Scientist: The target is a DUF3297 family protein from Aquabacterium sp.: MSDTPQQAPALPDHLSIDPRSPHFNASVFERDVGIRFNDKERVDVEEYCISEGWIKVAAGKKVDRKGKALLIKLKGKVEVFYK

The starting minibinder is: GRRRRRRRRRGELEEYILELLEELRYRFRWRLRQAGNLDRREARELLRELLRELRAEFEGFSPEEKALARRKIREFERDLEREIEEILAARRAQ

Co-folded model of the target and the binder:
């Protein structure tokens, strides 16, 4: 099988940590990832979309009634990479 | 007339707890994966802070409801402690 991954899978264009999201992908969490937003690395990103140019970050430590983190959407340039 | 429909919301509460813990598990793992420089002490401090906030969510609940939450939170804590060790071990094997 020549298509066995030697390392982590390709980082998707759109990724969410919400397991109920269609953009959830648990395999990405198996390696350390770097995310830059407007050329600065962030460590608080909960969802991103490269092609649409945004990230969502937690608004502090609060969660909503369903236990989901309250998120703020920020528009800008997004780059993602494995570390 | 108005009824005190204090029905046992155990199924709804348990579902709420499980959904909350699932979200926090992936959020915690993701934070560790974004912050690749965290050592064991820092990762455990992050977990401790998460657990502190989580326990505060149930302070207003009945004793029975708190007992259920405590059981689920203890299992969750053990799972995340194991996950911290797995991540750190994987980084060292790199």
């Amino acid at each position: 099988m020549s298509d066995t991954p030697q390392q982590a899978p390709a980082l998707p264009d759109h990724l969410s940590i919400d397991p109920r999201s269609p953009h959830f992908n648990a395999s990405v969490f198996e390696r350390d990832v770097g995310i830059r937003f407007n050329d600065k690395e962030r460590v608080d990103v909960e969802e991103y979309c490269i092609s649409e140019g945004w990230i969502k970050v937690a608004a502090g430590k609060k969660v909503d009634r369903k236990g989901k983190a309250l998120l703020i959407k920020l528009k800008g340039k997004v780059e993602v990479f494995y570390k | 007339g108005r009824r005190r429909r204090r029905r046992r919301r155990r199924g709804e509460l348990e579902e709420y707890i499980l959904e909350l813990l699932e979200e926090l598990r992936y959020r915690f793992r993701w934070r560790l994966r974004q912050a690749g420089n965290l050592d064991r002490r820092e990762a455990r401090e992050l977990l401790r802070e998460l657990l502190r906030e989580l326990r505060a969510e149930f302070e207003g609940f009945s004793p029975e409801e708190k007992a259920l939450a405590r059981r689920k939170i203890r299992e969750f804590e053990r799972d995340l402690e194991r996950e911290i060790e797995e991540i750190l071990a994987a980084r060292r094997a790199q």

Colleague: All the structures and binding outcomes here are computed predictions, not measurements.

Scientist: Does p.Glu23Lys improve or worsen binding to the target?

Colleague: It is predicted to worsen it. Glu23, in the binder's first helix, forms a salt bridge with target Arg20, though it also lies near the like-charged Asp18. With lysine, the binder has no reliable placement. Losing that bridge may matter in this design, which stays the current lead.

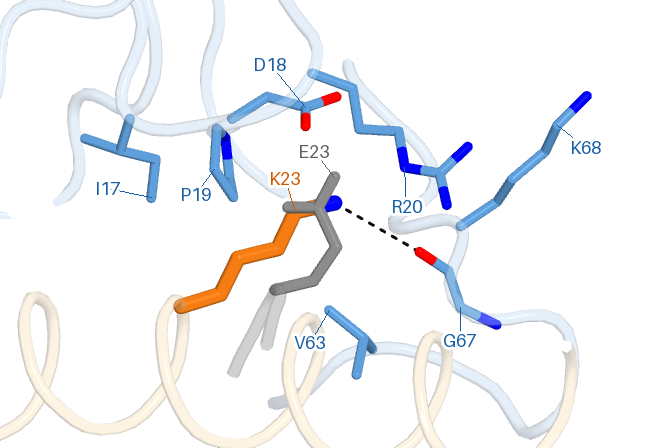
Position 23 in p.Glu23Lys near target Asp18, Arg20 and Lys68, with the old side chain gray, the new one orange and target residues blue. Dashes in these pictures mark polar contacts in a single prediction; the discussion ignores those that don't recur across predictions.

Scientist: Does p.Glu19Pro make this a weaker binder?

Colleague: Not weaker, just about equivalent in the prediction, so it isn't kept. Proline gives up this first-helix position's salt bridge to target Arg20. Meanwhile, binder Trp30 gains contact with target Val45 and binder Glu23 loses its close approach to Asp18, which may compensate.

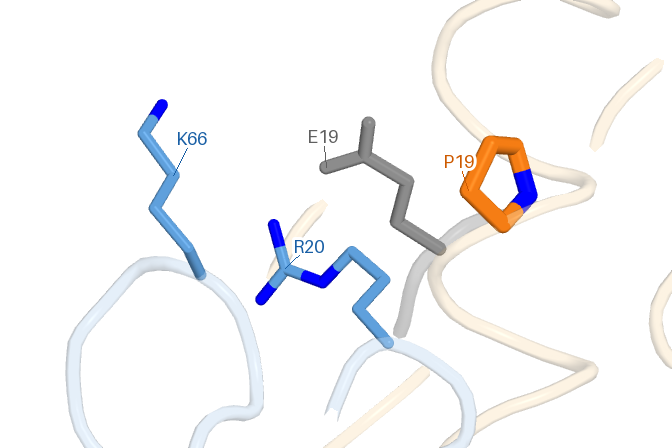
The p.Glu19Pro change with target Arg20 and Lys66.

Scientist: Is p.Leu32Phe + p.Glu57Gln expected to increase affinity?

Colleague: Yes, an increase is expected, and this becomes the current lead. First-helix position 32 only grazes target Asp32 with either residue. In the second helix, Glu57 has no lasting contact, whereas neutral Gln57 rests against target Val63 and Gly67 and hydrogen-bonds to the Gly67 backbone. Binder Tyr16 also gains a hydrogen bond to the target's Lys66 backbone. Glutamine looks the likelier contributor, but neither change is tested alone.

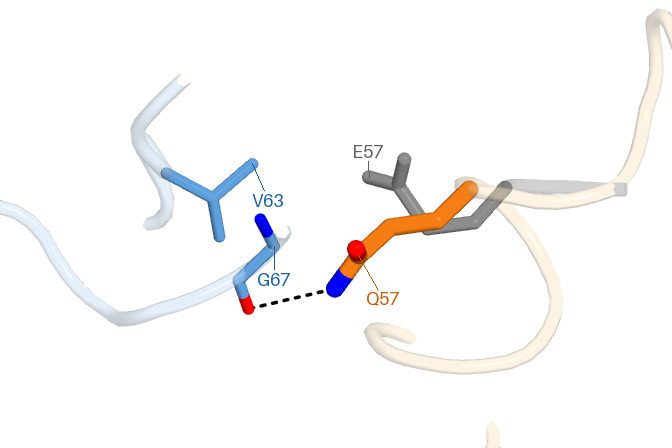
The p.Glu57Gln change with target Val63 and Gly67.

Scientist: What happens to binding with p.Trp30Met + p.Phe76Leu?

Colleague: It probably deteriorates sharply, so both are dropped. Binder Trp30 sits in a hydrophobic patch formed by target Leu15, Ile17, Phe29, Ile35, Val45 and Tyr48, and the variant finds no convincing arrangement. Flexible methionine may fill that patch less well than a ring. However, third-helix Phe76, with no stable target contact, could be supporting the fold.

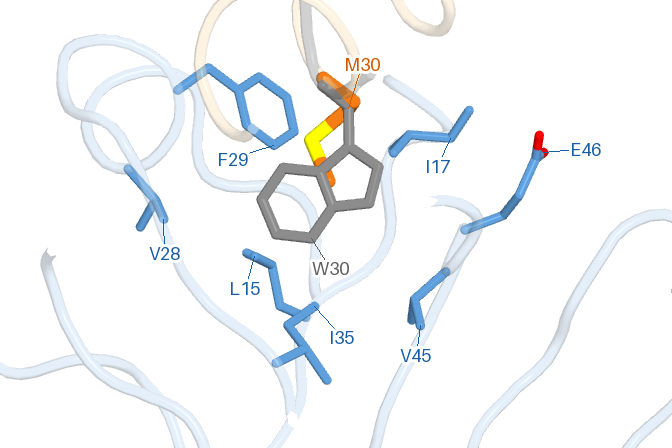
The p.Trp30Met change overlaid on the earlier design's pose, with target Leu15, Ile17, Phe29, Ile35 and Val45.

Scientist: If we make p.Ala35Pro, do we lose affinity?

Colleague: Yes, predicted affinity falls steeply, and the change is discarded. Ala35, in the loop after the first helix, only brushes target Val43 and Lys83, yet with proline the docking is uncertain. Its rigid backbone may distort the helix end, where binder Arg33 and Gln34 hydrogen-bond to the target.

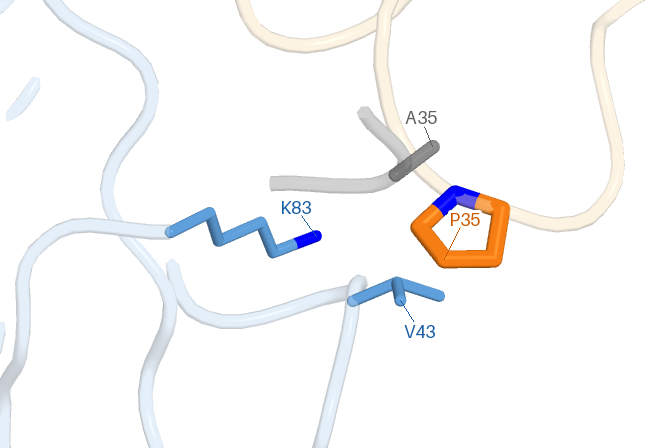
The p.Ala35Pro change with target Val43 and Lys83.

Scientist: Can you tell me whether p.Tyr26Ala + p.Arg33Asn helps or hurts?

Colleague: It hurts predicted binding greatly, so neither stays. Binder Tyr26 lies against target Pro19, Phe24 and Phe29. Binder Arg33 hydrogen-bonds to the backbone of target Phe29, Glu30 and Val33 and forms a salt bridge with Asp32. No dependable complex emerges with the shorter residues. Losing either the ring or the charged reach could explain that.

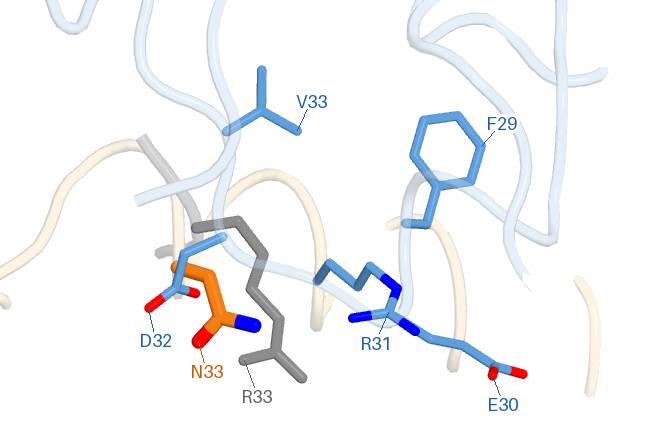
The p.Arg33Asn change with target Phe29, Glu30, Arg31, Asp32 and Val33.

Scientist: Would p.Gly36Ser weaken the binder?

Colleague: It is predicted to be stronger, in fact, and becomes the current lead. Loop residue Gly36 scarcely reaches target Asp32 and Lys83, while serine nestles against Asp32 and hydrogen-bonds to Lys83. That small polar addition seems to outweigh binder Tyr16 losing its hold on target Lys66.

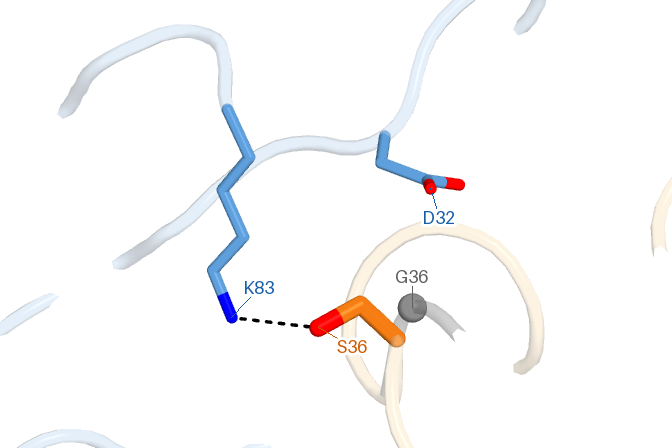
The p.Gly36Ser change with target Asp32 and Lys83.

Scientist: Should we expect higher affinity from p.Arg3Ala?

Colleague: No, essentially no change is expected, and it isn't adopted. Neither residue at this position in the binder's N-terminal loop keeps any contact with the target.

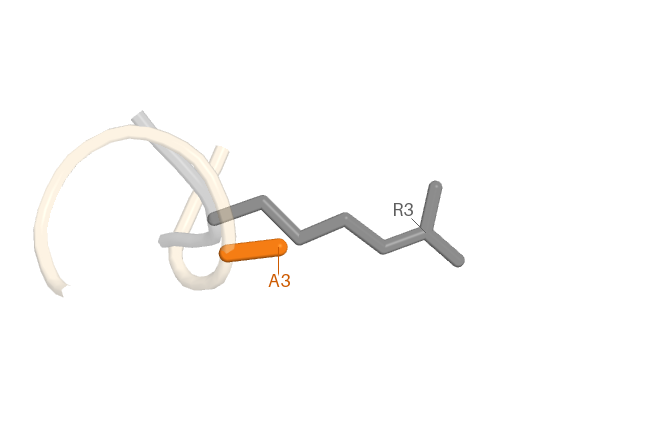
The p.Arg3Ala change, with the old binder overlaid on the new pose and no target residue close enough to draw.

Scientist: What happens when the binder carries p.Arg33Lys + p.Ala35Leu?

Colleague: Binding probably gets much worse, so both are set aside. The variant has no trustworthy placement. Lysine keeps the charge but may not reproduce arginine's hydrogen bonds to the target backbone. Leucine could also crowd target Val43, which Ala35 now touches. The two effects can't be separated.

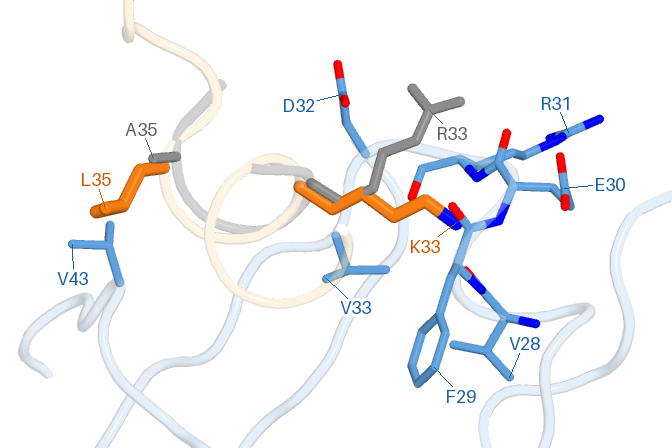
The p.Arg33Lys + p.Ala35Leu changes overlaid on the earlier design's pose, with target Phe29, Glu30, Asp32 and Val43.

Scientist: Do we lose affinity with p.Arg33Phe?

Colleague: Yes, modelled affinity drops heavily, and Arg33 stays. The complex is again poorly defined, this time from a single change. Phenylalanine offers neither a charge for target Asp32 nor side-chain donors for the Phe29 and Glu30 backbone, suggesting that bulk cannot replace arginine's polar network.

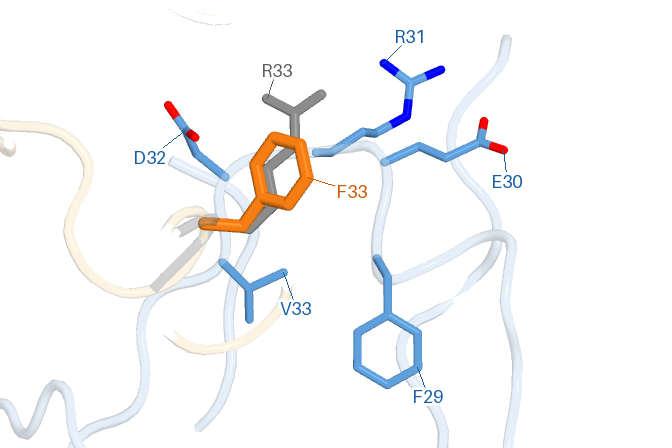
The p.Arg33Phe change with target Phe29, Glu30, Arg31, Asp32 and Val33.

Scientist: Does p.Trp30Phe improve binding or worsen it?

Colleague: It improves predicted binding and becomes the current lead. Phenylalanine loses tryptophan's hydrogen bond to the target's Val45 backbone but keeps the contacts with Leu15, Ile17, Phe29, Val33, Ile35, Val45 and Tyr48. Binder Glu19 gains a salt bridge with target Arg20, while binder Glu22 and Glu23 pick up target Pro19 and Ile17, respectively. The smaller ring may let the helix settle more snugly.

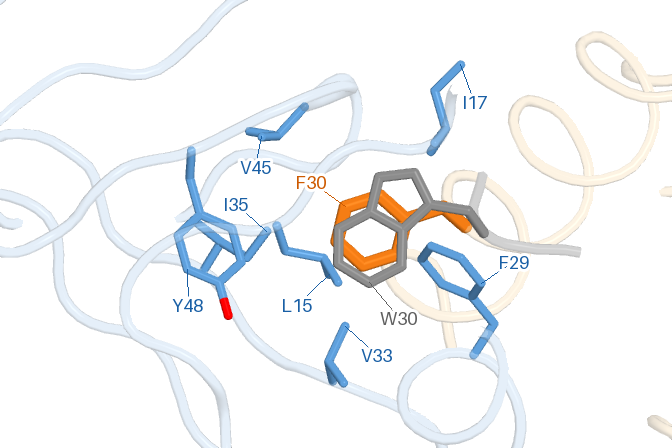
The p.Trp30Phe change with target Leu15, Ile17, Phe29, Val33, Ile35, Val45 and Tyr48.

Scientist: I wonder whether p.Glu86Arg makes a weaker binder.

Colleague: It comes out about equivalent in the prediction and isn't retained. This third-helix position has no persistent target contact with either charge. Elsewhere, binder Arg31 trades a hydrogen bond to the target's Val43 backbone for a salt bridge with Glu46.

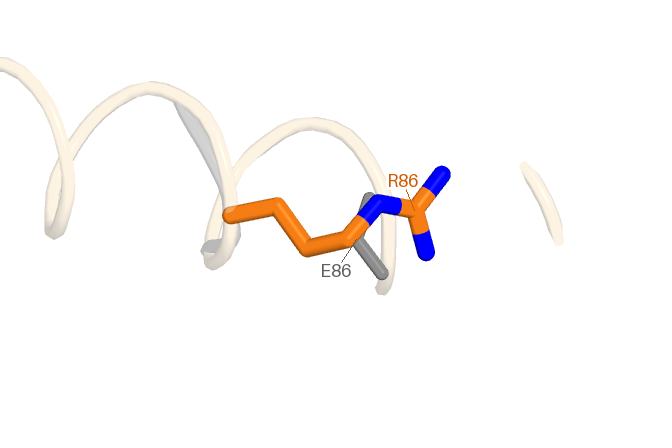
The p.Glu86Arg change, with no target residue close enough to draw.

Scientist: Is p.Glu23Lys + p.Leu54Ala expected to raise affinity?

Colleague: No, it is expected to stay about the same, so the current lead stands. Binder Glu23 now pairs with target Lys68 while still near Asp18. Lysine pairs with Asp18 instead and keeps the contacts with Ile17 and Pro19. Second-helix position 54 doesn't engage the target before or after.

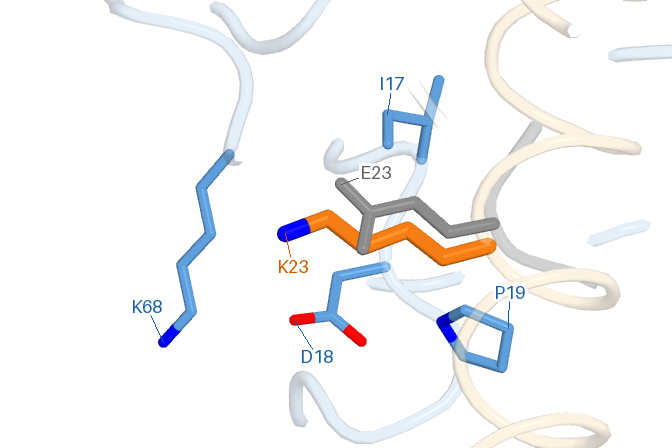
The p.Glu23Lys change with target Ile17, Asp18, Pro19 and Lys68.

Scientist: What happens with p.Glu23Lys alone on the current lead?

Colleague: Binding probably stays level, and Glu23 remains. The salt bridge again switches from target Lys68 to Asp18, apparently an even trade. The same change is unfavorable in the first round, so the improved interface may be more forgiving.

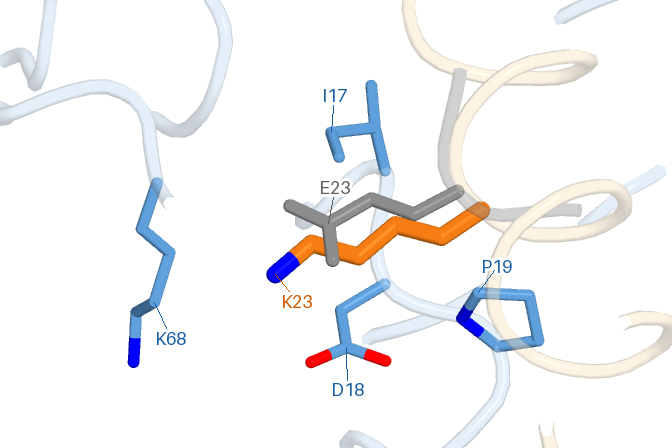
The lone p.Glu23Lys change with target Ile17, Asp18, Pro19 and Lys68.

Scientist: If we make p.Arg31Asn + p.Arg52Gln, does affinity suffer?

Colleague: Yes, a large loss is predicted, and neither is kept. First-helix Arg31 hydrogen-bonds to the target's Val43 backbone and leans on Asp44, while second-helix Arg52 has no regular target partner. The variant doesn't dock convincingly. Short, neutral asparagine may suit this acidic stretch poorly, though the other change could contribute.

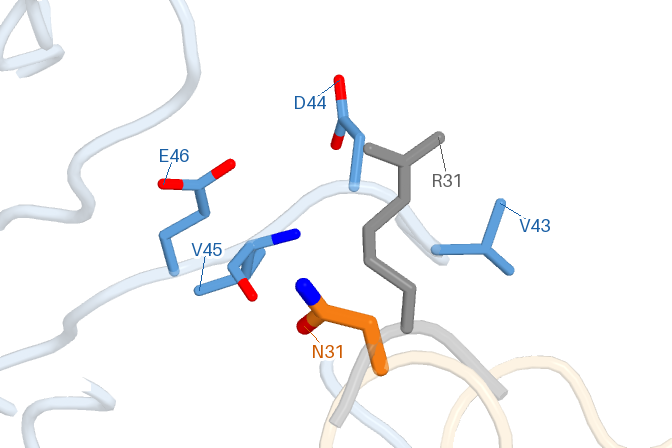
The p.Arg31Asn change overlaid on the earlier design's pose, with target Val43, Asp44, Val45 and Glu46.

Scientist: Is binding better or worse with p.Glu59Arg?

Colleague: Neither; the prediction looks neutral, so we keep Glu59. This second-helix position stays out of the interface either way. Binder Leu20 gains contact with target Lys68, and binder Arg31 again exchanges target Val43 for Glu46.

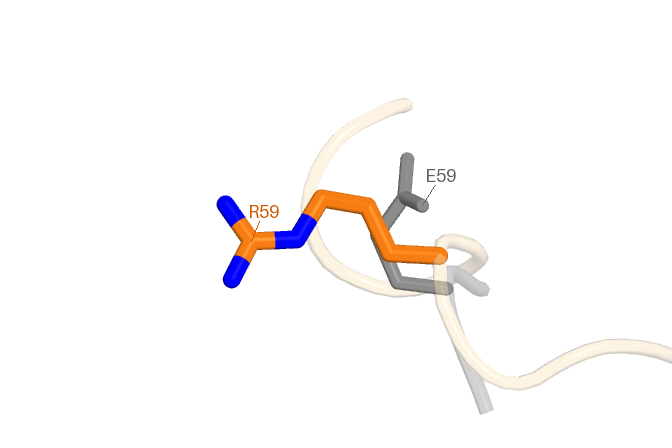
The p.Glu59Arg change, with no target residue close enough to draw.

Scientist: Does p.Arg31Asp + p.Ser36Gln weaken binding?

Colleague: Yes, it is predicted to be a far weaker binder, and both are dropped. No reliable complex forms in the model. Aspartate brings negative charge near target Asp44 and Glu46, and glutamine may be too long for serine's place beside target Asp32 and Lys83. Either could be responsible.

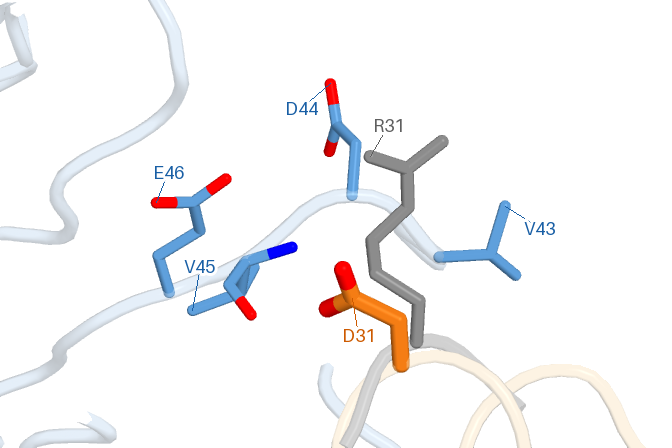
The p.Arg31Asp change overlaid on the earlier design's pose, with target Val43, Asp44, Val45 and Glu46.

Scientist: Which design is best overall?

Colleague: The one carrying p.Trp30Phe + p.Leu32Phe + p.Gly36Ser + p.Glu57Gln. It is predicted to bind far better than the start, with a confidently modelled interface. Its sequence is: GRRRRRRRRRGELEEYILELLEELRYRFRFRFRQASNLDRREARELLRELLRELRAQFEGFSPEEKALARRKIREFERDLEREIEEILAARRAQ

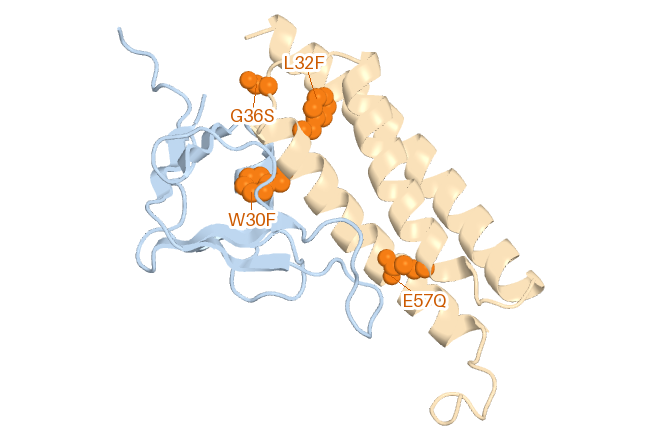
The whole final complex, with the target pale blue, the binder pale orange and side chains that differ from the start as orange spheres.

Scientist: So what does this target want from a binder?

Colleague: The predictions favor a first helix that lays aromatic rings on the target's hydrophobic surface: Phe30 in the patch around Leu15, Ile17 and Ile35, and Tyr26 against Pro19, Phe24 and Phe29. Polar anchors follow, with Arg33 at target Asp32 and the neighboring backbone, Gln34 at the Asp44 and Val45 backbone, and Arg31 beside acidic Asp44.

They also favor small residues in the binder's next loop, Ala35 and Ser36, and a second helix offering Gln57 to target Val63 and Gly67. Binder positions 3, 59 and 86 tolerate the changes tried, and position 23 accepts either charge in the final design.

Avoid replacing Arg33 or putting proline at 35. Shortening Tyr26 or Arg31, methionine at 30 and larger residues at 35 or 36 also look risky, although that evidence comes only from paired changes.